Q: What surface does the nanobody cover on this target, an acyl carrier protein from Pseudonocardiaceae?

A: A mostly helical patch, where arginines and acidic side chains lie beside a small hydrophobic area. The structures and binding effects discussed here are all predicted, not measured.

Q: The target sequence is: MTVQKQFDRVTLRQEIQQILISKAGLPPDAFVGNEDKCLEDLGLDSLAAMELQAVVQDQFGVAVPEEALQMTVDEIVAQIEISHSAVN

The starting nanobody, our first baseline, is: QVQLQESGGGLVQAGGSLRLSCKASGIDFRKSIMTWYRQAPGKERELVALIDPRGKALTVDSVKGRFTISRDNVQNTVYLEMNNLKPEDTAVYYCNADVSRTNRQYWGQGTQVTVSS

Structure prediction before any mutation:
Amino acid sequence: MTVQKQFDRVTLRQEIQQILISKAGLPPDAFVGNEDKCLEDLGLDSLAAMELQAVVQDQFGVAVPEEALQMTVDEIVAQIEISHSAVN
Amino acid sequence: QVQLQESGGGLVQAGGSLRLSCKASGIDFRKSIMTWYRQAPGKERELVALIDPRGKALTVDSVKGRFTISRDNVQNTVYLEMNNLKPEDTAVYYCNADVSRTNRQYWGQGTQVTVSS
């Protein structure tokens, strides 16, 4: 079910980070001081990106960009928010 | 201590242009995602455009090609250049700062944009 206003940006960022920690094996402090690093530079691969895509599609009803490995978490979050705004 | 001050709103004829500014103080502006939202009477607040710390900008489809977001990290200011304005762009425009490192958001008080036909 798509809702008009599900999460604010900070909540969405925290959830994306938690998905990457819990499902893709990043340590809990992986993002501290690493805001400028894309997922690939954090050590993630295409399997991790596919897992993120599955969870994001399930929870928010939007697609993660195909280029997610070359994007930072903040870039992914921004794209999700833009895409979610277009559906609502 | 954290303050976001929007300016540049006003009344403009359809087809006209305005430039909104939002000056930030008391935050790590270089590390923030800056976003413009708008809220028209009787409608929910909606995202218009954002720009991340690396300078990558995203805009919603309804304003793509007409609105441009930019930032000046020396002046701690984010801008929204609005061209070819339409009556449906009439809204209060709000500046939002999202400081990724601290997981905190801040809002300005808004600036009115009114586009007359």

Numbering is sequential along each chain, and all mutations are in the binder. Its CDR2 residue Asp52 sits near the target's like-charged Glu75. Does p.Asp52Lys retain, exceed or fall short of baseline binding?

A: It is predicted to fall short. Lys52 only grazes the target's Thr72 and Glu75. Reversing the charge yields no salt bridge, perhaps because lysine is too long for this spot.

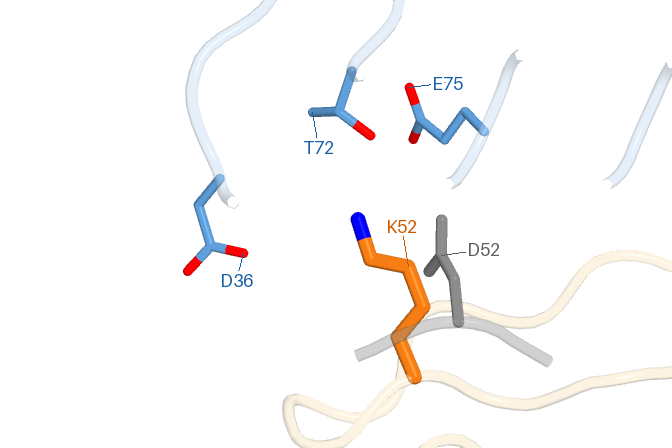
Binder mutation p.Asp52Lys near target Asp36, Thr72 and Glu75, with the old side chain gray, the new one orange and target residues blue. Only one of the repeated predictions is pictured each time, with dashes for its possible hydrogen bonds; the text follows the consensus of the predictions, so the two can differ.

Q: Leu50 in CDR2 rests against the target's Ala78, and Asp98 in CDR3 forms salt bridges with its Arg9 and Arg13. If we introduced p.Leu50Ser + p.Asp98Ser, should we expect improvement?

A: No, expect a steep decline, with no reliable pose to inspect. Serine supplies neither leucine's hydrophobic bulk nor aspartate's charge, and either loss could be responsible.

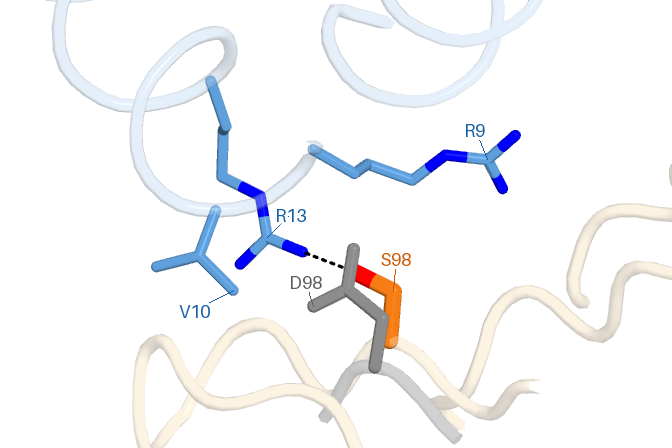
The p.Asp98Ser site with target Arg9, Val10 and Arg13.

Q: Leu50 and Leu58 both touch the target's Ala78, and Leu58 also reaches its Ile82. Does p.Leu50Lys + p.Leu58Asp show enhanced affinity?

A: No, predicted affinity is greatly diminished, and the binder's placement becomes uncertain. Burying charges against hydrophobic side chains is probably costly, though the mutations' effects can't be separated.

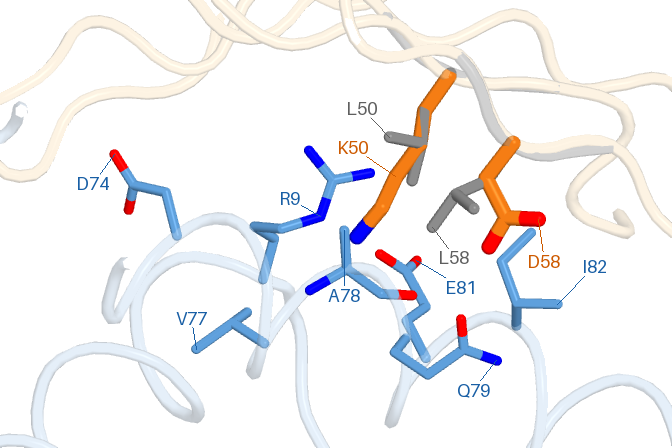
The p.Leu50Lys + p.Leu58Asp variant laid onto the baseline pose, near target Arg9, Ala78 and Ile82.

Q: Ile33 in CDR1 leans on the target's Asp74. Will p.Ile33Pro let the binder engage more strongly?

A: No, far less strongly in the model, which finds no convincing pose. Proline restricts the backbone and lacks an amide hydrogen, so it may distort this stretch of the binder.

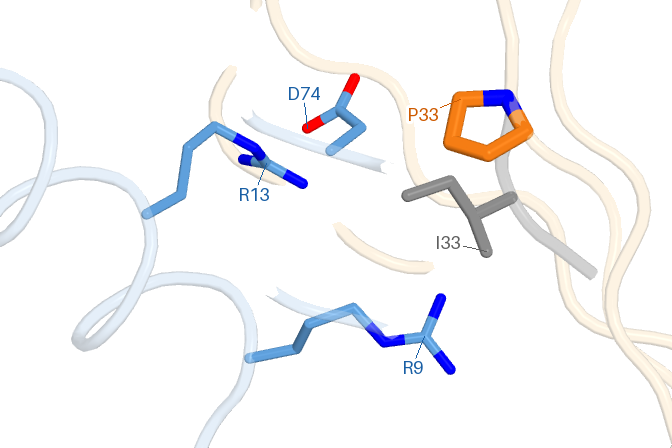
Mutation p.Ile33Pro with target Arg9, Arg13 and Asp74.

Q: Assuming p.Ile33Val were built at that same Asp74 contact, would it beat the baseline?

A: Probably not; they are predicted to be even. Val33 still meets Asp74, suggesting that a shorter branched side chain suffices. The binder's Asp52 gains contact with target Glu75, while its Ser100 loses a hydrogen bond to target Arg13. The baseline keeps Ile33.

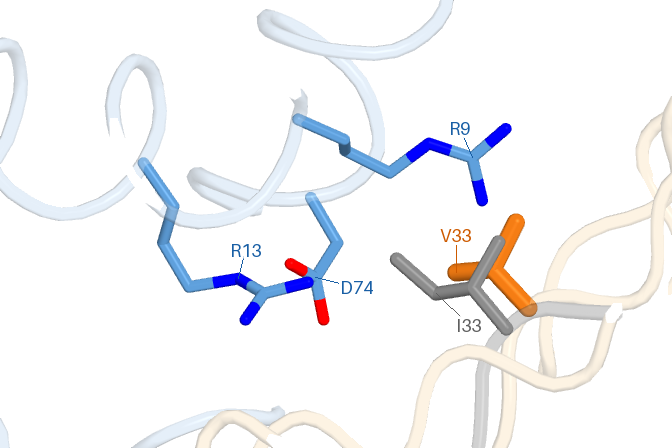
Mutation p.Ile33Val with target Arg9, Arg13 and Asp74.

Q: Val99 in CDR3 has no lasting target contact. Does p.Val99Leu retain, exceed or fall short of baseline binding?

A: It exceeds it in the prediction and becomes the baseline. Leu99 has no lasting contact either, but neighboring Ser100 now nestles against the target's Arg13. The benefit may come indirectly, through the loop's shape.

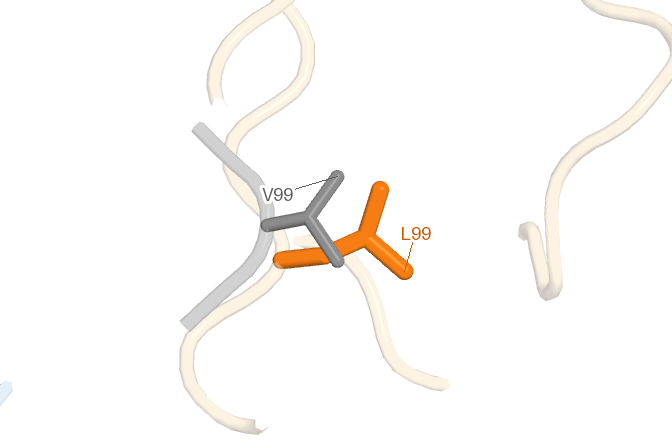
Mutation p.Val99Leu, with no target residue close enough to draw.

Q: Asp98 pairs with the target's Arg9 and Arg13. If we introduced p.Asp98Glu, should we expect improvement?

A: No, expect a decline. Glu98 keeps the salt bridges, but the binder's Ser100 loses its hydrogen bond to Arg13. Charge alone seems insufficient, and the extra methylene may disturb the fit around the arginines.

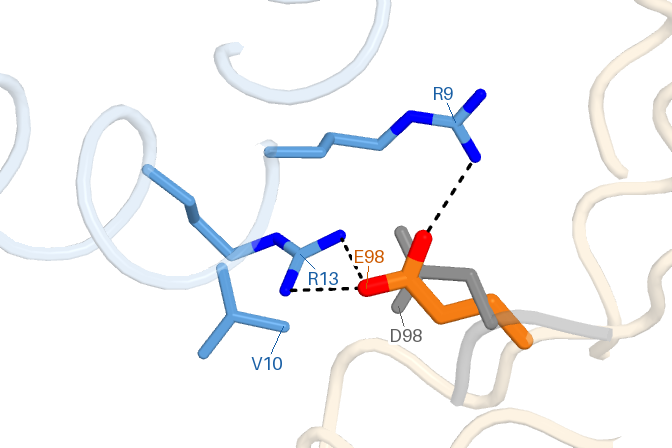
Mutation p.Asp98Glu with target Arg9, Val10 and Arg13.

Q: Leu58 in CDR2 covers the target's Ala78 and Ile82. Does p.Leu58Val show enhanced affinity?

A: No, predicted affinity is comparable, so Leu58 stays. Valine gives up Ala78 but still reaches Ile82, which may be enough hydrophobic contact here.

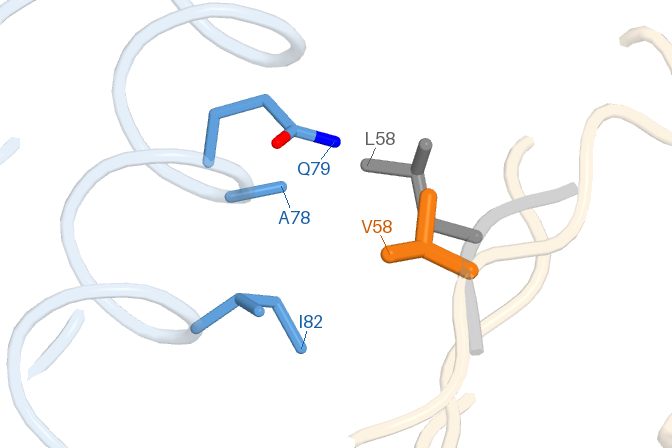
Mutation p.Leu58Val with target Ala78, Gln79 and Ile82.

Q: Asp52 still faces the target's Glu75. Will p.Asp52Arg let the binder engage more strongly?

A: No, it is modelled to engage far less strongly, without a dependable pose. As with lysine, a long side chain may fit too poorly to exploit its opposite charge.

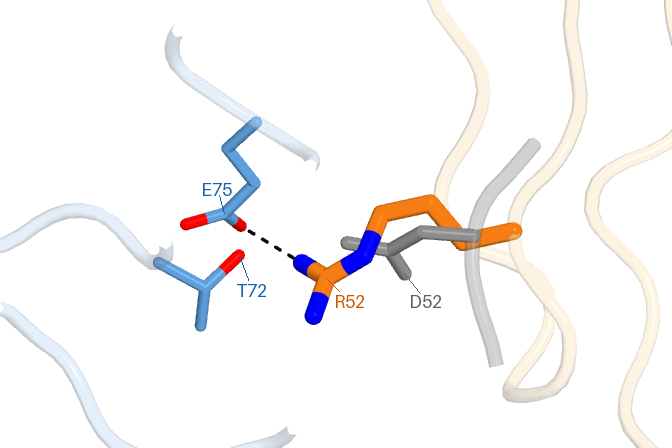
Mutation p.Asp52Arg with target Thr72 and Glu75.

Q: In this baseline, Arg54 in CDR2 just brushes the target's Asp36 and Glu75. Assuming p.Arg54Tyr were built, would it bind better?

A: Probably not; expect them to be even. Tyr54 only skims Asp36, and the binder's Ser100 stops packing against target Arg13. Trading one marginal contact for another apparently matters little, and Arg54 remains.

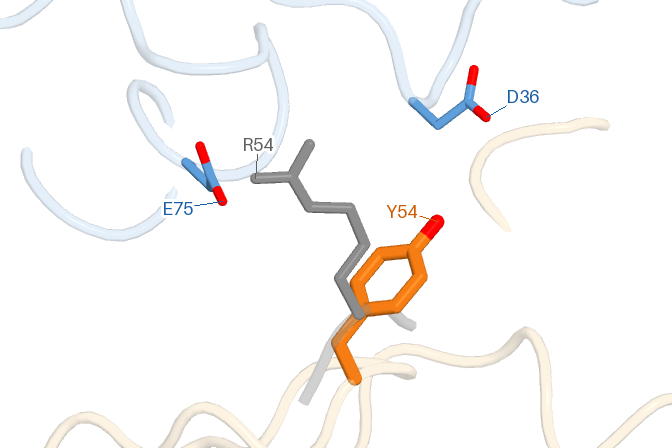
Mutation p.Arg54Tyr with target Asp36 and Glu75.

Q: Returning to Asp52 beside the target's Glu75, does p.Asp52Ser retain, exceed or fall short of baseline binding?

A: It is predicted to exceed it, and is carried forward. Ser52 fits against Glu75 and hydrogen-bonds to it, while the binder's Lys31 gains a salt bridge with target Asp36. A small, neutral hydroxyl probably relieves the repulsion without crowding the site.

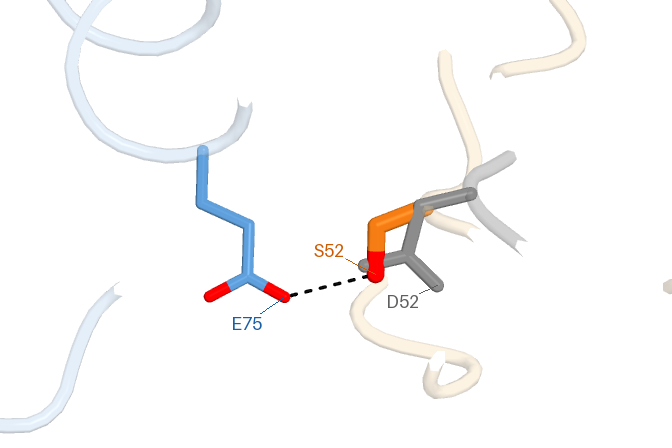
Mutation p.Asp52Ser with target Glu75.

Q: Asn103 in CDR3 touches the target's Val10 and Gln14 and hydrogen-bonds to its Arg13. If we introduced p.Asn103Thr, should we expect improvement?

A: No, expect a decline. Thr103 keeps only the Val10 contact. The binder's Ser100 also lets go of Arg13, and its Lys31 loses the bridge to target Asp36. Asparagine's amide probably has a reach that shorter, branched threonine lacks.

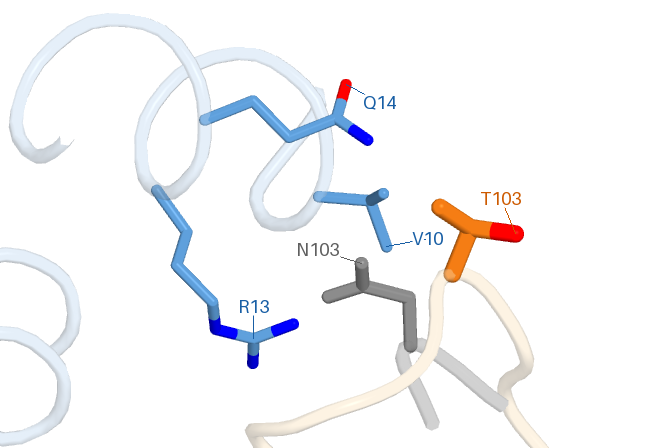
Mutation p.Asn103Thr with target Val10, Arg13 and Gln14.

Q: Ser52 hydrogen-bonds to the target's Glu75, and Asn103 meets its Val10, Arg13 and Gln14. Does p.Ser52His + p.Asn103Ser show enhanced affinity?

A: No, predicted affinity is diminished. His52 lies against target Asp74 and Glu75 without the hydrogen bond, and Ser103 keeps Val10 and Arg13 but loses Gln14. The binder's Lys31 bridge goes too, as do hydrogen bonds from its framework Tyr37 to target Arg9 and Glu81. Either mutation could account for the drop.

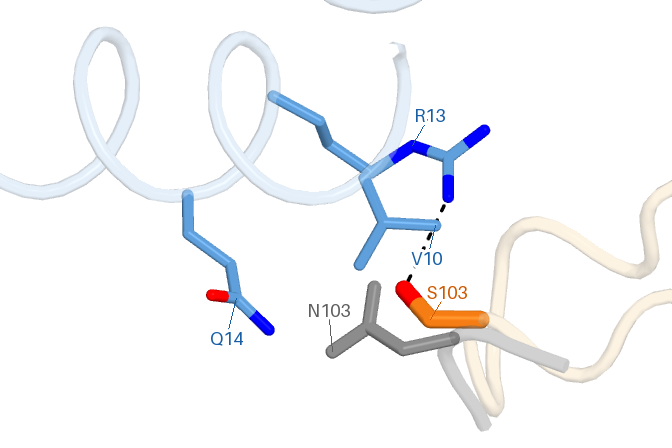
The p.Asn103Ser site with target Val10, Arg13 and Gln14.

Q: With Ser52 bonded to the target's Glu75, will p.Ser52Tyr let the binder engage more strongly?

A: No, far less strongly by prediction. Tyr52 hydrogen-bonds to the Glu75 backbone and contacts Glu75 and Ala78, and the binder's Asp98 gains packing with target Arg9. However, the binder's Arg54, Lys56 and Leu58 lose their packing against target Thr72, Glu75 and Ala78, respectively. The bulky ring seems to displace its CDR2 neighbors.

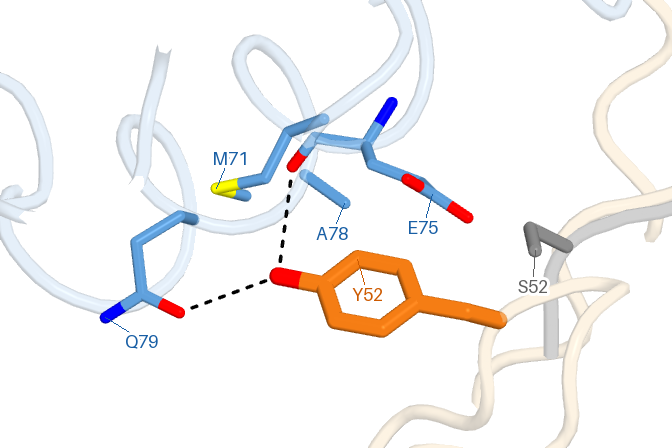
Mutation p.Ser52Tyr with target Met71, Glu75, Ala78 and Gln79.

Q: In CDR2, Pro53 has no persistent target contact, while Lys56 lies along the target's Glu75. Assuming p.Pro53Ser + p.Lys56Leu were built, would it beat the baseline?

A: Most likely, yes, and this predicted gain makes it the new baseline. Ser53 hydrogen-bonds to target Asp36 and Leu56 keeps the Glu75 contact, although the binder's Tyr37 loses its hydrogen bonds to target Arg9 and Glu81. The new bond may help, as may leucine's fit against the glutamate's carbon chain, but neither mutation is assessed alone.

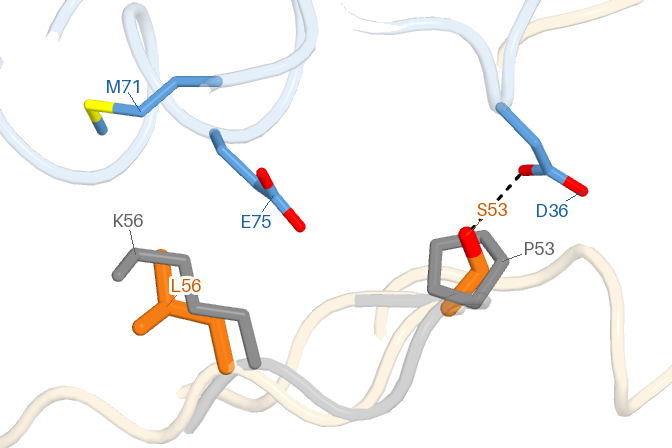
Mutations p.Pro53Ser + p.Lys56Leu with target Asp36, Met71 and Glu75.

Q: Leu50 sits on the target's Ala78. Does p.Leu50Tyr retain, exceed or fall short of baseline binding?

A: It retains it in the model, so Leu50 stays. Tyr50 contacts target Arg9 and Ala78 and hydrogen-bonds to the Asp74 backbone. The binder's Val60 gains contact with target Ile82, while its Leu58 loses target Gln79. There seems to be room for a ring, though the added contacts bring no clear advantage.

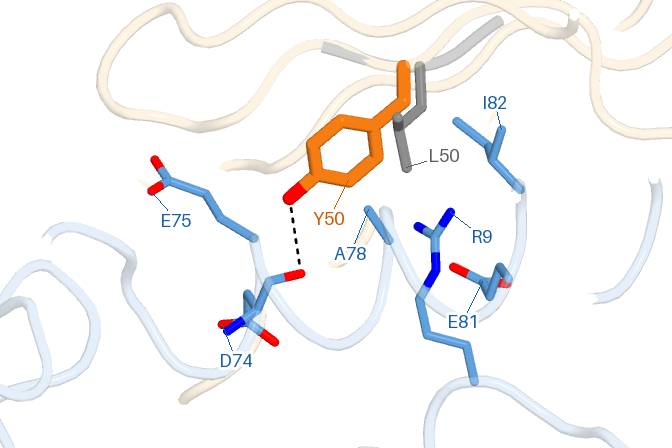
Mutation p.Leu50Tyr with nearby target residues including Arg9, Asp74 and Ala78.

Q: Thr35 in CDR1 hydrogen-bonds to the target's Arg9. If we introduced p.Thr35Asn, should we expect improvement?

A: No, expect no meaningful change. Asn35 keeps that bond, though the binder's Ser100 loses its own to target Arg13. Either polar side chain appears able to partner Arg9, and Thr35 is kept.

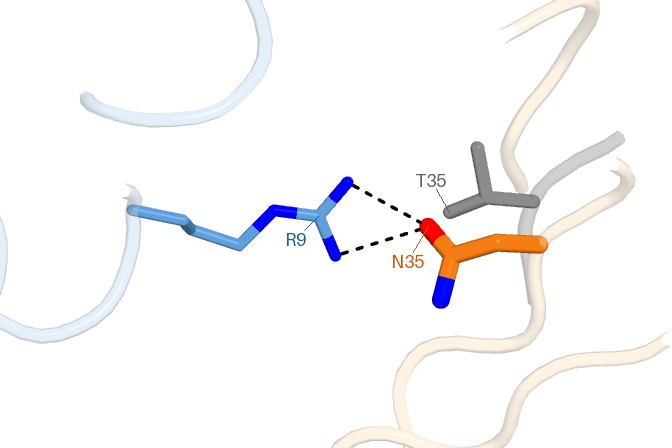
Mutation p.Thr35Asn with target Arg9.

Q: Which design comes out best overall?

A: The one carrying p.Asp52Ser + p.Pro53Ser + p.Lys56Leu + p.Val99Leu. It is predicted to bind far better than the start, with a confidently modelled interface.

Its sequence is: QVQLQESGGGLVQAGGSLRLSCKASGIDFRKSIMTWYRQAPGKERELVALISSRGLALTVDSVKGRFTISRDNVQNTVYLEMNNLKPEDTAVYYCNADLSRTNRQYWGQGTQVTVSS

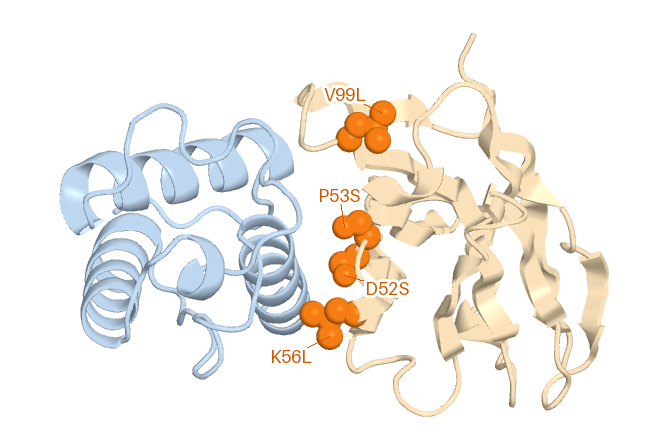
The final complex, with the target pale blue, the binder pale orange and side chains that differ from the start as orange spheres.

Q: What does this target want from a binder?

A: Around the target's Arg9 and Arg13, the predictions favor a short acid at binder position 98, supported by polar Thr35, Ser100 and Asn103. Leucine at 99 is preferred to valine despite making no steady contact.

For the target's acidic residues, they favor a small, neutral hydrogen-bonding side chain at binder position 52, facing Glu75. Ser53 toward Asp36 and Leu56 against Glu75 are favored as a pair, and the binder's Lys31 also bridges to Asp36. Over the target's Ala78 and Ile82, they favor hydrophobic packing from positions 50 and 58, tolerating tyrosine and valine respectively. Position 33 suits isoleucine or valine against target Asp74.

The predictions argue against long or bulky residues at 52, even positively charged ones, and against proline at 33, glutamate at 98 and threonine at 103. They also disfavor placing charges at 50 and 58 together, or serines at 50 and 98 together.